Scientist: The target is a DUF7684 domain-containing protein from Burkholderiales, possibly a single domain of it.

Target sequence: MSYSGKIVLFSASGYRPERDDVFLRDLLAARIELFCAVGVDAEKWEDALDWICIGEDELGEYVIVTTAHKDESLAEVVAFAEAFETRVPHSVQVVHR

Starting minibinder: MSKSSSKSKEEQEIIILLIRLLNALQQLILKLIRKIKNKNADDEEIEILEKLRDILKEMKEELMKQLR

Computed backbone of the complex, before any changes:
């Protein structure tokens, strides 16, 4: 499970904590820089990762930039992620869930 | 392309810094919410902080539009 520092999450079926929180914790453990959610429950995905990032005080000091993209296509969100300057250059990785 | 109608590199850098700032503020608000819940605080304080989160989310969304 190797993740790019730029993740675009395309959510086809929505956010389900019991199955998706492990994935989100893996993203935090990988110290990704940008998470862009598009599709079903995009705001819930954004919120969930924000809560995971601050779950413990020391973990709350690593900031993942999170975005939720309502009413945008996957291609539009990928373009946004490509344009978003990060501390280290990353290719955009699309994850389907 | 000569006009670039969108944003200069300097403007894009500022917008990205503002998005990062707003994202950091939202995480600080979540930390406050957790600390308040741990102190048995009432729901009114949490509702105020959630409203602030909504305001910051709207600001972040507007900045995101400017990068497109």

What is the site like?

Colleague: The binder's two helices cover an acidic target helix carrying Trp51 and Ile54, a strand around Thr66, and a patch containing Phe80 and Phe84. All structures and outcomes here are computed, with each modelled interface scored rather than measured.

Scientist: How does the first candidate, L30Y, R34K and M64L, fare?

Colleague: Binder Leu30 and Arg34 rest against target Trp51 and Ile54, and Met64 against target Thr67, His69 and Phe80. Predicted affinity decreases sharply. No reliable pose emerges, so the cause is unclear.

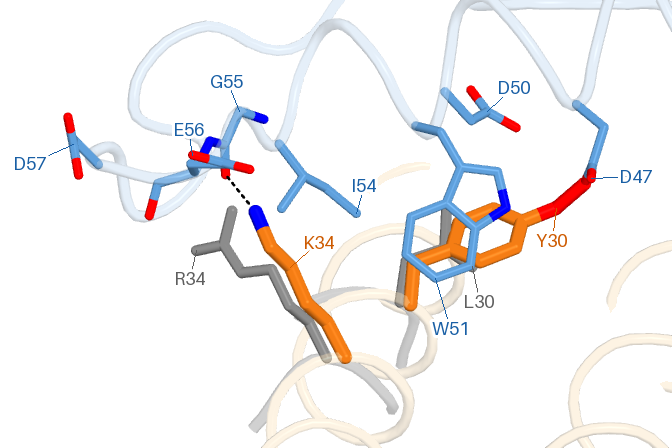
R34K and L30Y near target Trp51 and Ile54, with old side chains gray, new ones orange and target residues blue. Here and below, any dashes link polar atoms that lie close in one sampled model; the text goes by what most predictions agree on, which may be fewer bonds.

Scientist: What about L30T alone?

Colleague: Leu30, on the binder's first helix, touches target Asp50, Trp51 and Ile54. This candidate is inferior by the score. Threonine loses Asp50, although binder Gln26 gains a hydrogen bond there. The smaller side chain probably fills the space less well.

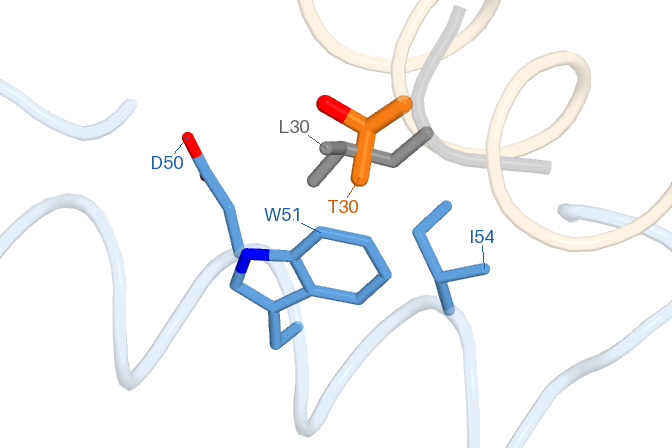
L30T beside target Asp50, Trp51 and Ile54.

Scientist: And L30W?

Colleague: Replacing the same leucine with tryptophan is predicted to destabilize the complex greatly. The ring keeps target Trp51 and Ile54 but trades Asp50 for Asp47, suggesting it is too bulky to sit where leucine does.

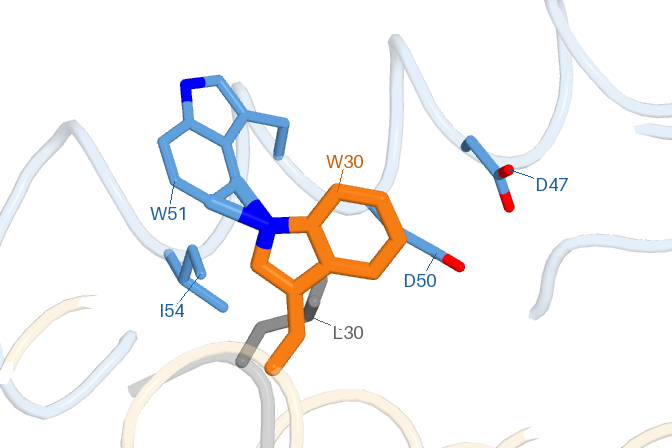
L30W with target Asp47, Asp50, Trp51 and Ile54.

Scientist: What happens with E13D and L30N?

Colleague: Binder Glu13 lies near the like-charged target Glu85, while Leu30 covers the target helix. Predicted affinity decreases. Aspartate keeps the repulsion, and asparagine loses target Asp50. A small polar group likely suits this partly hydrophobic surface poorly.

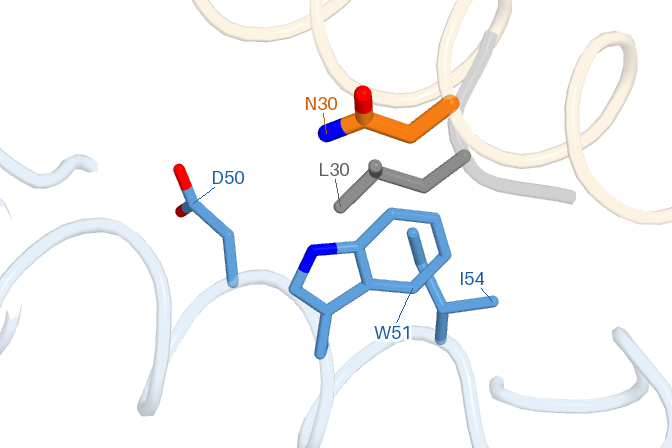
L30N against target Asp50, Trp51 and Ile54.

Scientist: On the second helix, what do K57Y and K60A do?

Colleague: Binder Lys57 only grazes target Glu43 and Glu46, whereas Lys60 forms a salt bridge with Glu46 and a hydrogen bond to the target's Thr66 backbone. The pair is far inferior by the score and cannot be placed confidently. Removing positive charges beside an acidic surface may be responsible.

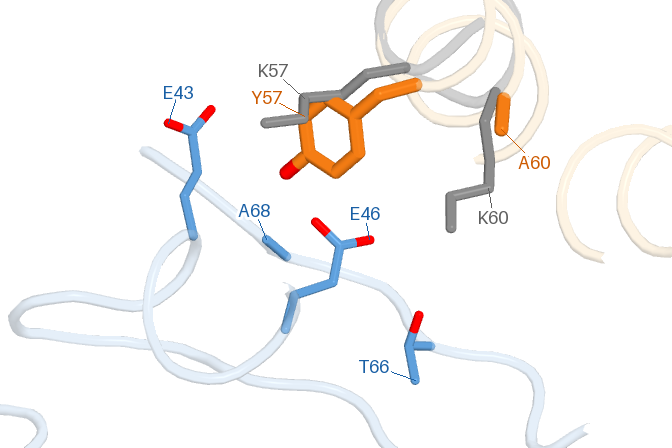
K57Y and K60A laid onto the earlier design's pose, near target Glu43, Glu46 and Thr66.

Scientist: How about I19Y with R20Q?

Colleague: Both original residues touch target Phe84, and Arg20 also meets target Val65 and bonds to the Glu85 backbone. Predicted affinity decreases greatly. Tyrosine adds target Thr67, but glutamine makes only faint contact. Losing arginine's interactions could explain it, as could tyrosine's bulk.

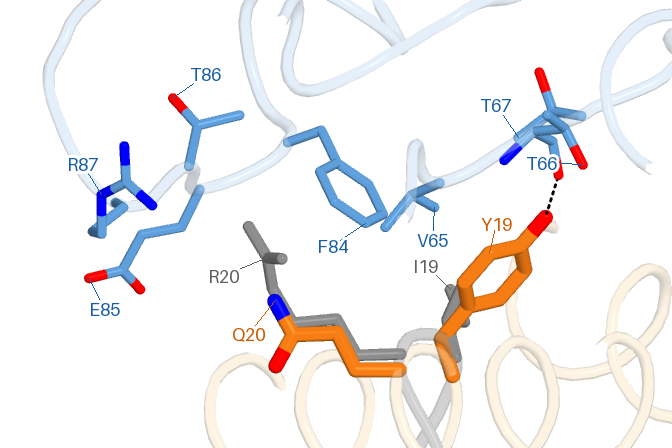
R20Q and I19Y near target Val65, Thr67, Phe84 and Glu85.

Scientist: And I16L with M64K?

Colleague: Binder Ile16 lies against target Phe84 and Glu85, and Met64 against target Thr67, His69 and Phe80. These changes are predicted to destabilize the complex strongly. Leucine keeps the same partners, while lysine loses Thr67 but gains bonds to target Ala68, His69 and Glu72. The contacts don't readily explain the loss, though partly burying a charge may be costly.

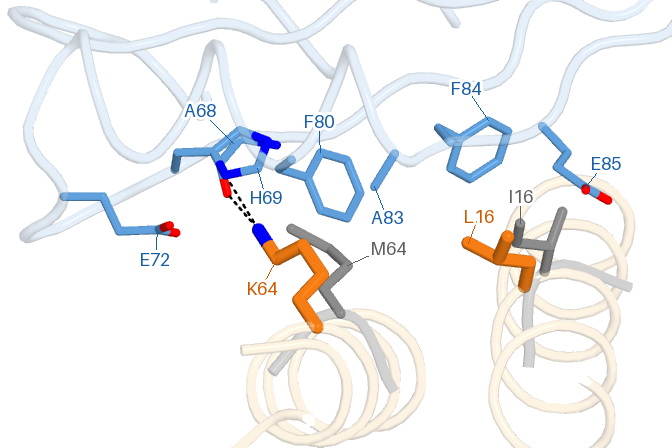
M64K and I16L with target His69, Glu72, Phe80 and Phe84.

Scientist: What comes of combining L30Y, K31F and R34T?

Colleague: All three original residues touch target Ile54, and Arg34 also bonds to the target's Gly55 backbone. By the score, this candidate is far inferior. Tyrosine bonds to target Asp47 and phenylalanine meets target Leu59, but threonine hardly reaches the surface. Binder Arg53 also loses its salt bridge. The new contacts apparently cannot replace the old.

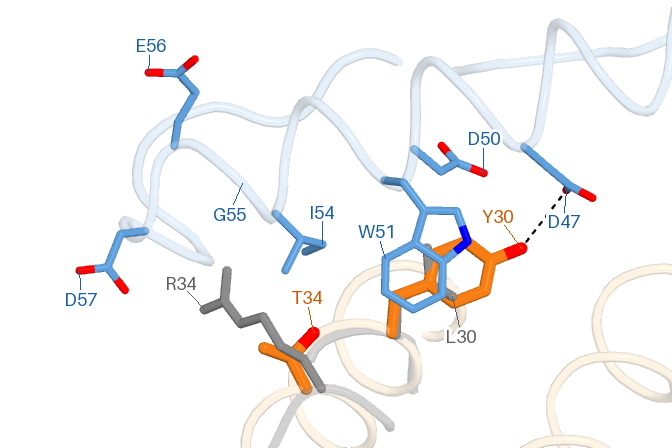
L30Y and R34T near target Asp47, Trp51, Ile54 and Gly55.

Scientist: What about Q27V and R53W?

Colleague: Binder Gln27 leans on target Ile54, and Arg53 pairs with target Asp47. Predicted affinity decreases steeply. Valine touches target Ile54 and Val63, while tryptophan meets Asp47 without balancing its charge. The missing salt bridge is a plausible cause.

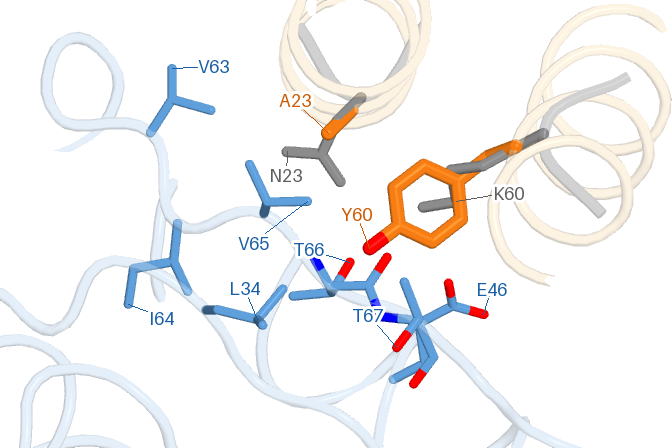
Q27V and R53W beside target Asp47, Ile54 and Val63.

Scientist: How do Q27Y, K60I and R68H fare?

Colleague: Binder Gln27 touches target Ile54, Lys60 holds target Glu46 and Thr66, and the terminal Arg68 pairs with target Glu72. The combination is predicted to destabilize the complex severely. Tyrosine bonds to target Asp50 and the Ile64 backbone, but isoleucine has no lasting contact and histidine only brushes the target. The lost interactions probably outweigh the gains.

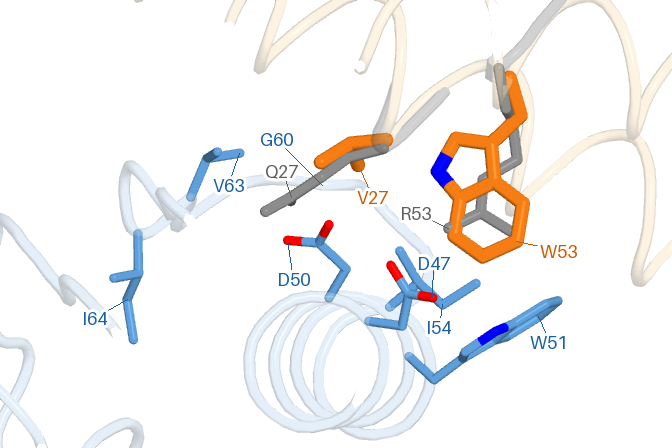
Q27V and R53W, shown for the preceding candidate.

Scientist: And N23A, K60Y and R68G?

Colleague: Binder Asn23 hydrogen-bonds to target Ile64 and Thr66, while Lys60 and Arg68 pair with target Glu46 and Glu72. This candidate is far inferior by the score, with no dependable pose. Removing several polar anchors together likely leaves the binder poorly located.

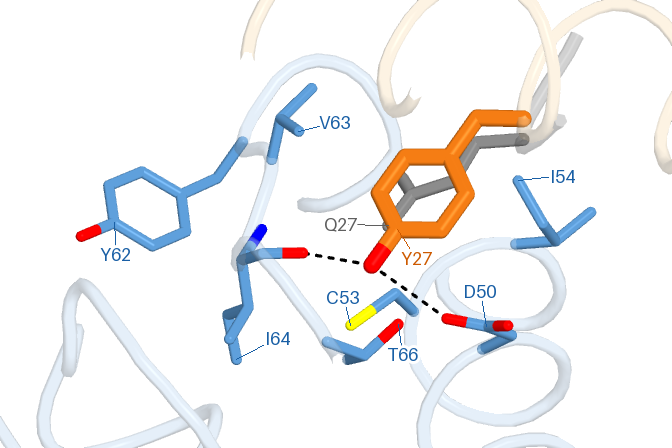
Q27Y near target Asp50, Cys53, Ile54 and Ile64.

Scientist: What follows from K31E and K60P?

Colleague: Binder Lys31 rests on target Ile54, and Lys60 links target Glu46 and Thr66. Predicted affinity decreases drastically, and the binder's placement is uncertain. Proline may disrupt the helix, while glutamate adds negative charge near an acidic surface.

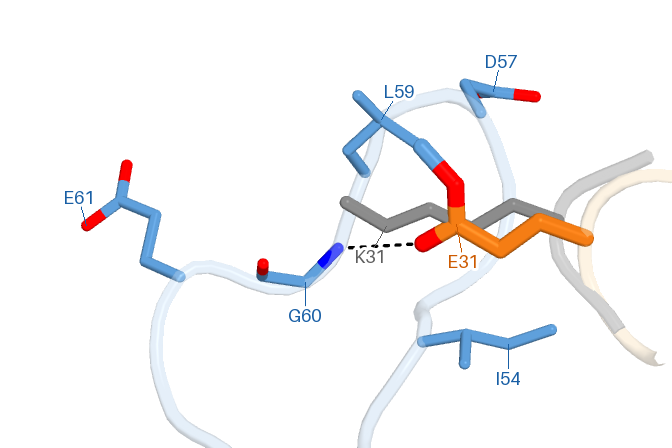
K31E near target Ile54, Asp57 and Glu61.

Scientist: What does N23Q do?

Colleague: Binder Asn23 bonds to target Ile64 and Thr66 and touches Val65. The change is predicted to stabilize the complex, so this candidate replaces the starting design as the running best. Glutamine keeps the Thr66 bonds and reaches target Asp50 and Val63, while binder Arg53 gains a salt bridge to Asp50. The extra length seems to let one amide link the target's strand and helix.

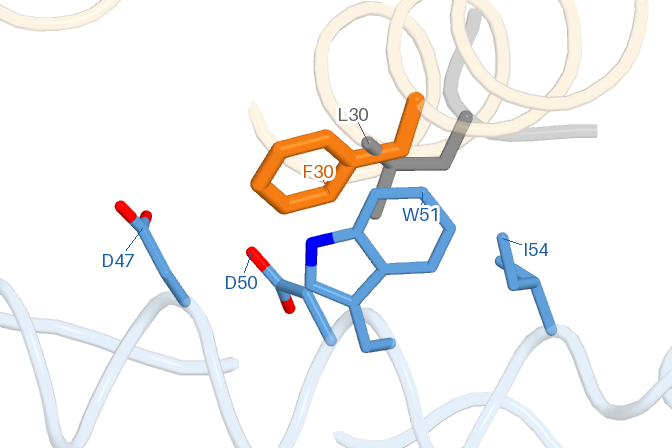
L30F with target Asp47, Asp50, Trp51 and Ile54.

Scientist: And E13D with L30F, made from the starting design?

Colleague: Binder Glu13 sits near target Glu85, and Leu30 on target Asp50, Trp51 and Ile54. The pair is inferior to the start by the score. The repulsion remains, and phenylalanine keeps leucine's partners while adding target Asp47. Those contacts don't explain the loss, but shape may.

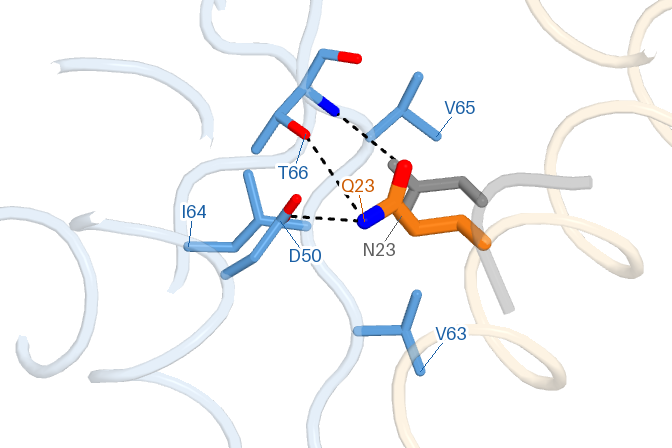
N23Q with target Asp50, Val63, Ile64, Val65 and Thr66.

Scientist: What about E13D alone, on the running best?

Colleague: Binder Glu13 still neighbours target Glu85. Predicted affinity is essentially unchanged, and the change is not kept. Aspartate stays close to Glu85, so shortening the side chain presumably relieves little repulsion.

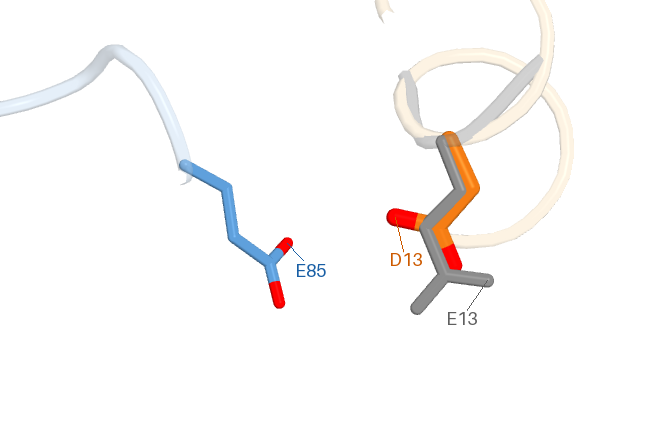
E13D beside target Glu85.

Scientist: How about I16S with R20Y?

Colleague: Binder Ile16 touches target Phe84 and Glu85. Arg20 bonds to that Glu85's backbone but now lies against the like-charged target Arg87. Predicted affinity increases, and both changes join the running best. Serine keeps isoleucine's partners and bonds to the Glu85 backbone, while tyrosine covers target Val63 and Val65. The pair may preserve a backbone bond while exchanging repulsion for packing, though neither change is isolated.

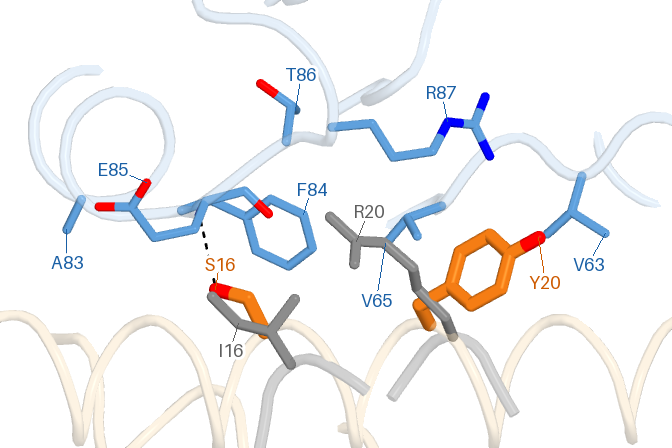
R20Y and I16S near target Val63, Val65, Glu85 and Arg87.

Scientist: And A24V?

Colleague: Binder Ala24 just brushes target Val63. The candidate is about level by the score, so alanine stays. Valine makes fuller contact with Val63, but that packing seems to add little.

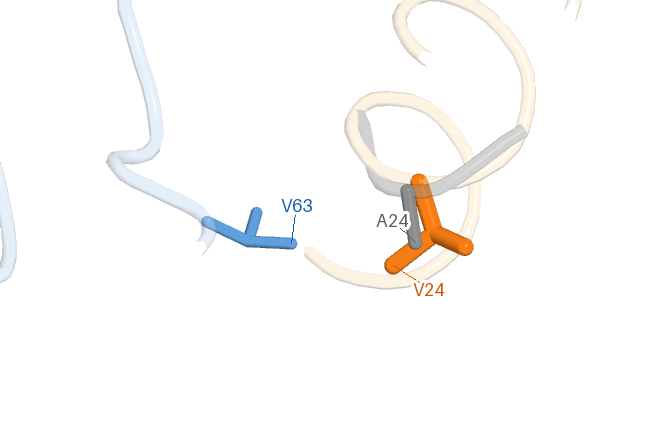
A24V beside target Val63.

Scientist: What do K3I, K65N and R68L do?

Colleague: Binder Lys3 and Lys65 make no persistent target contact, while Arg68 pairs with target Glu72. This candidate is superior by the score, and all three changes are kept. Leucine settles on target Ala79 and Ala83, and binder Leu67 also gains Ala83. Binder Ile3 and Asn65 remain uninvolved, so the new hydrophobic packing is the likeliest cause, although it is not tested alone.

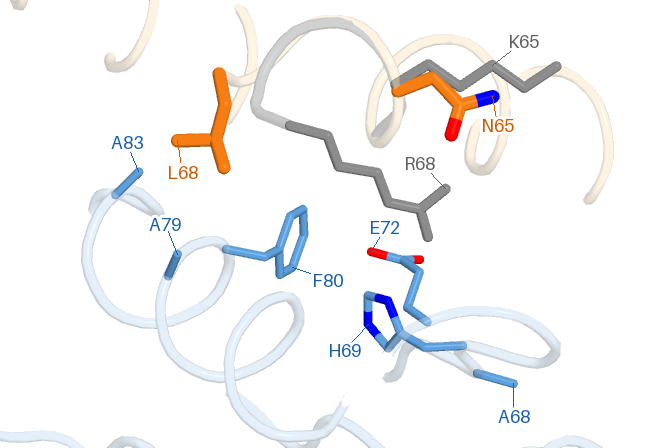
R68L and K65N near target Glu72, Ala79, Phe80 and Ala83.

Scientist: Which design is best overall?

Colleague: The one carrying K3I, I16S, R20Y, N23Q, K65N and R68L. It is far superior to the start by the score, with a confidently predicted interface.

Final sequence: MSISSSKSKEEQEIISLLIYLLQALQQLILKLIRKIKNKNADDEEIEILEKLRDILKEMKEELMNQLL

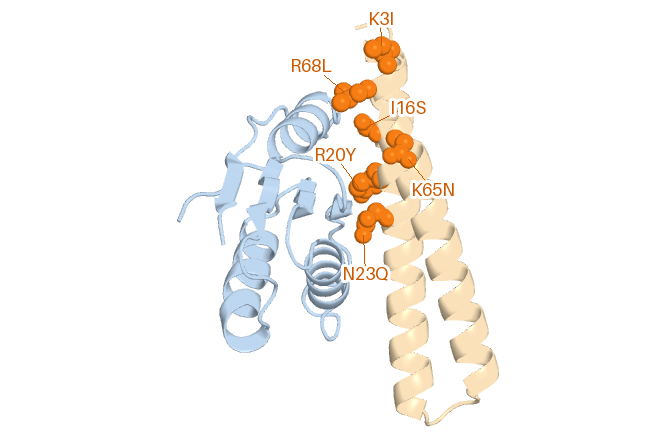
The final complex, with the target pale blue, the binder pale orange and side chains that differ from the start as orange spheres.

Scientist: So what does this target want from a binder?

Colleague: The predictions favor leucine at binder position 30, with Ile33 and Arg34 alongside, covering the target's Trp51 and Ile54 patch. Glutamine at 23 links target Asp50 and Thr66, while binder Arg53 and Lys60 supply positive charge to the acidic helix. Serine at 16 with tyrosine at 20 provides a backbone bond and covers the target's valines. Hydrophobic residues at binder positions 64, 67 and 68 suit the surface around target Phe80 and Ala83.

They disfavor small polar or aromatic residues at 30, and combinations that remove binder Arg34, Arg53 or Lys60 or put lysine at 64.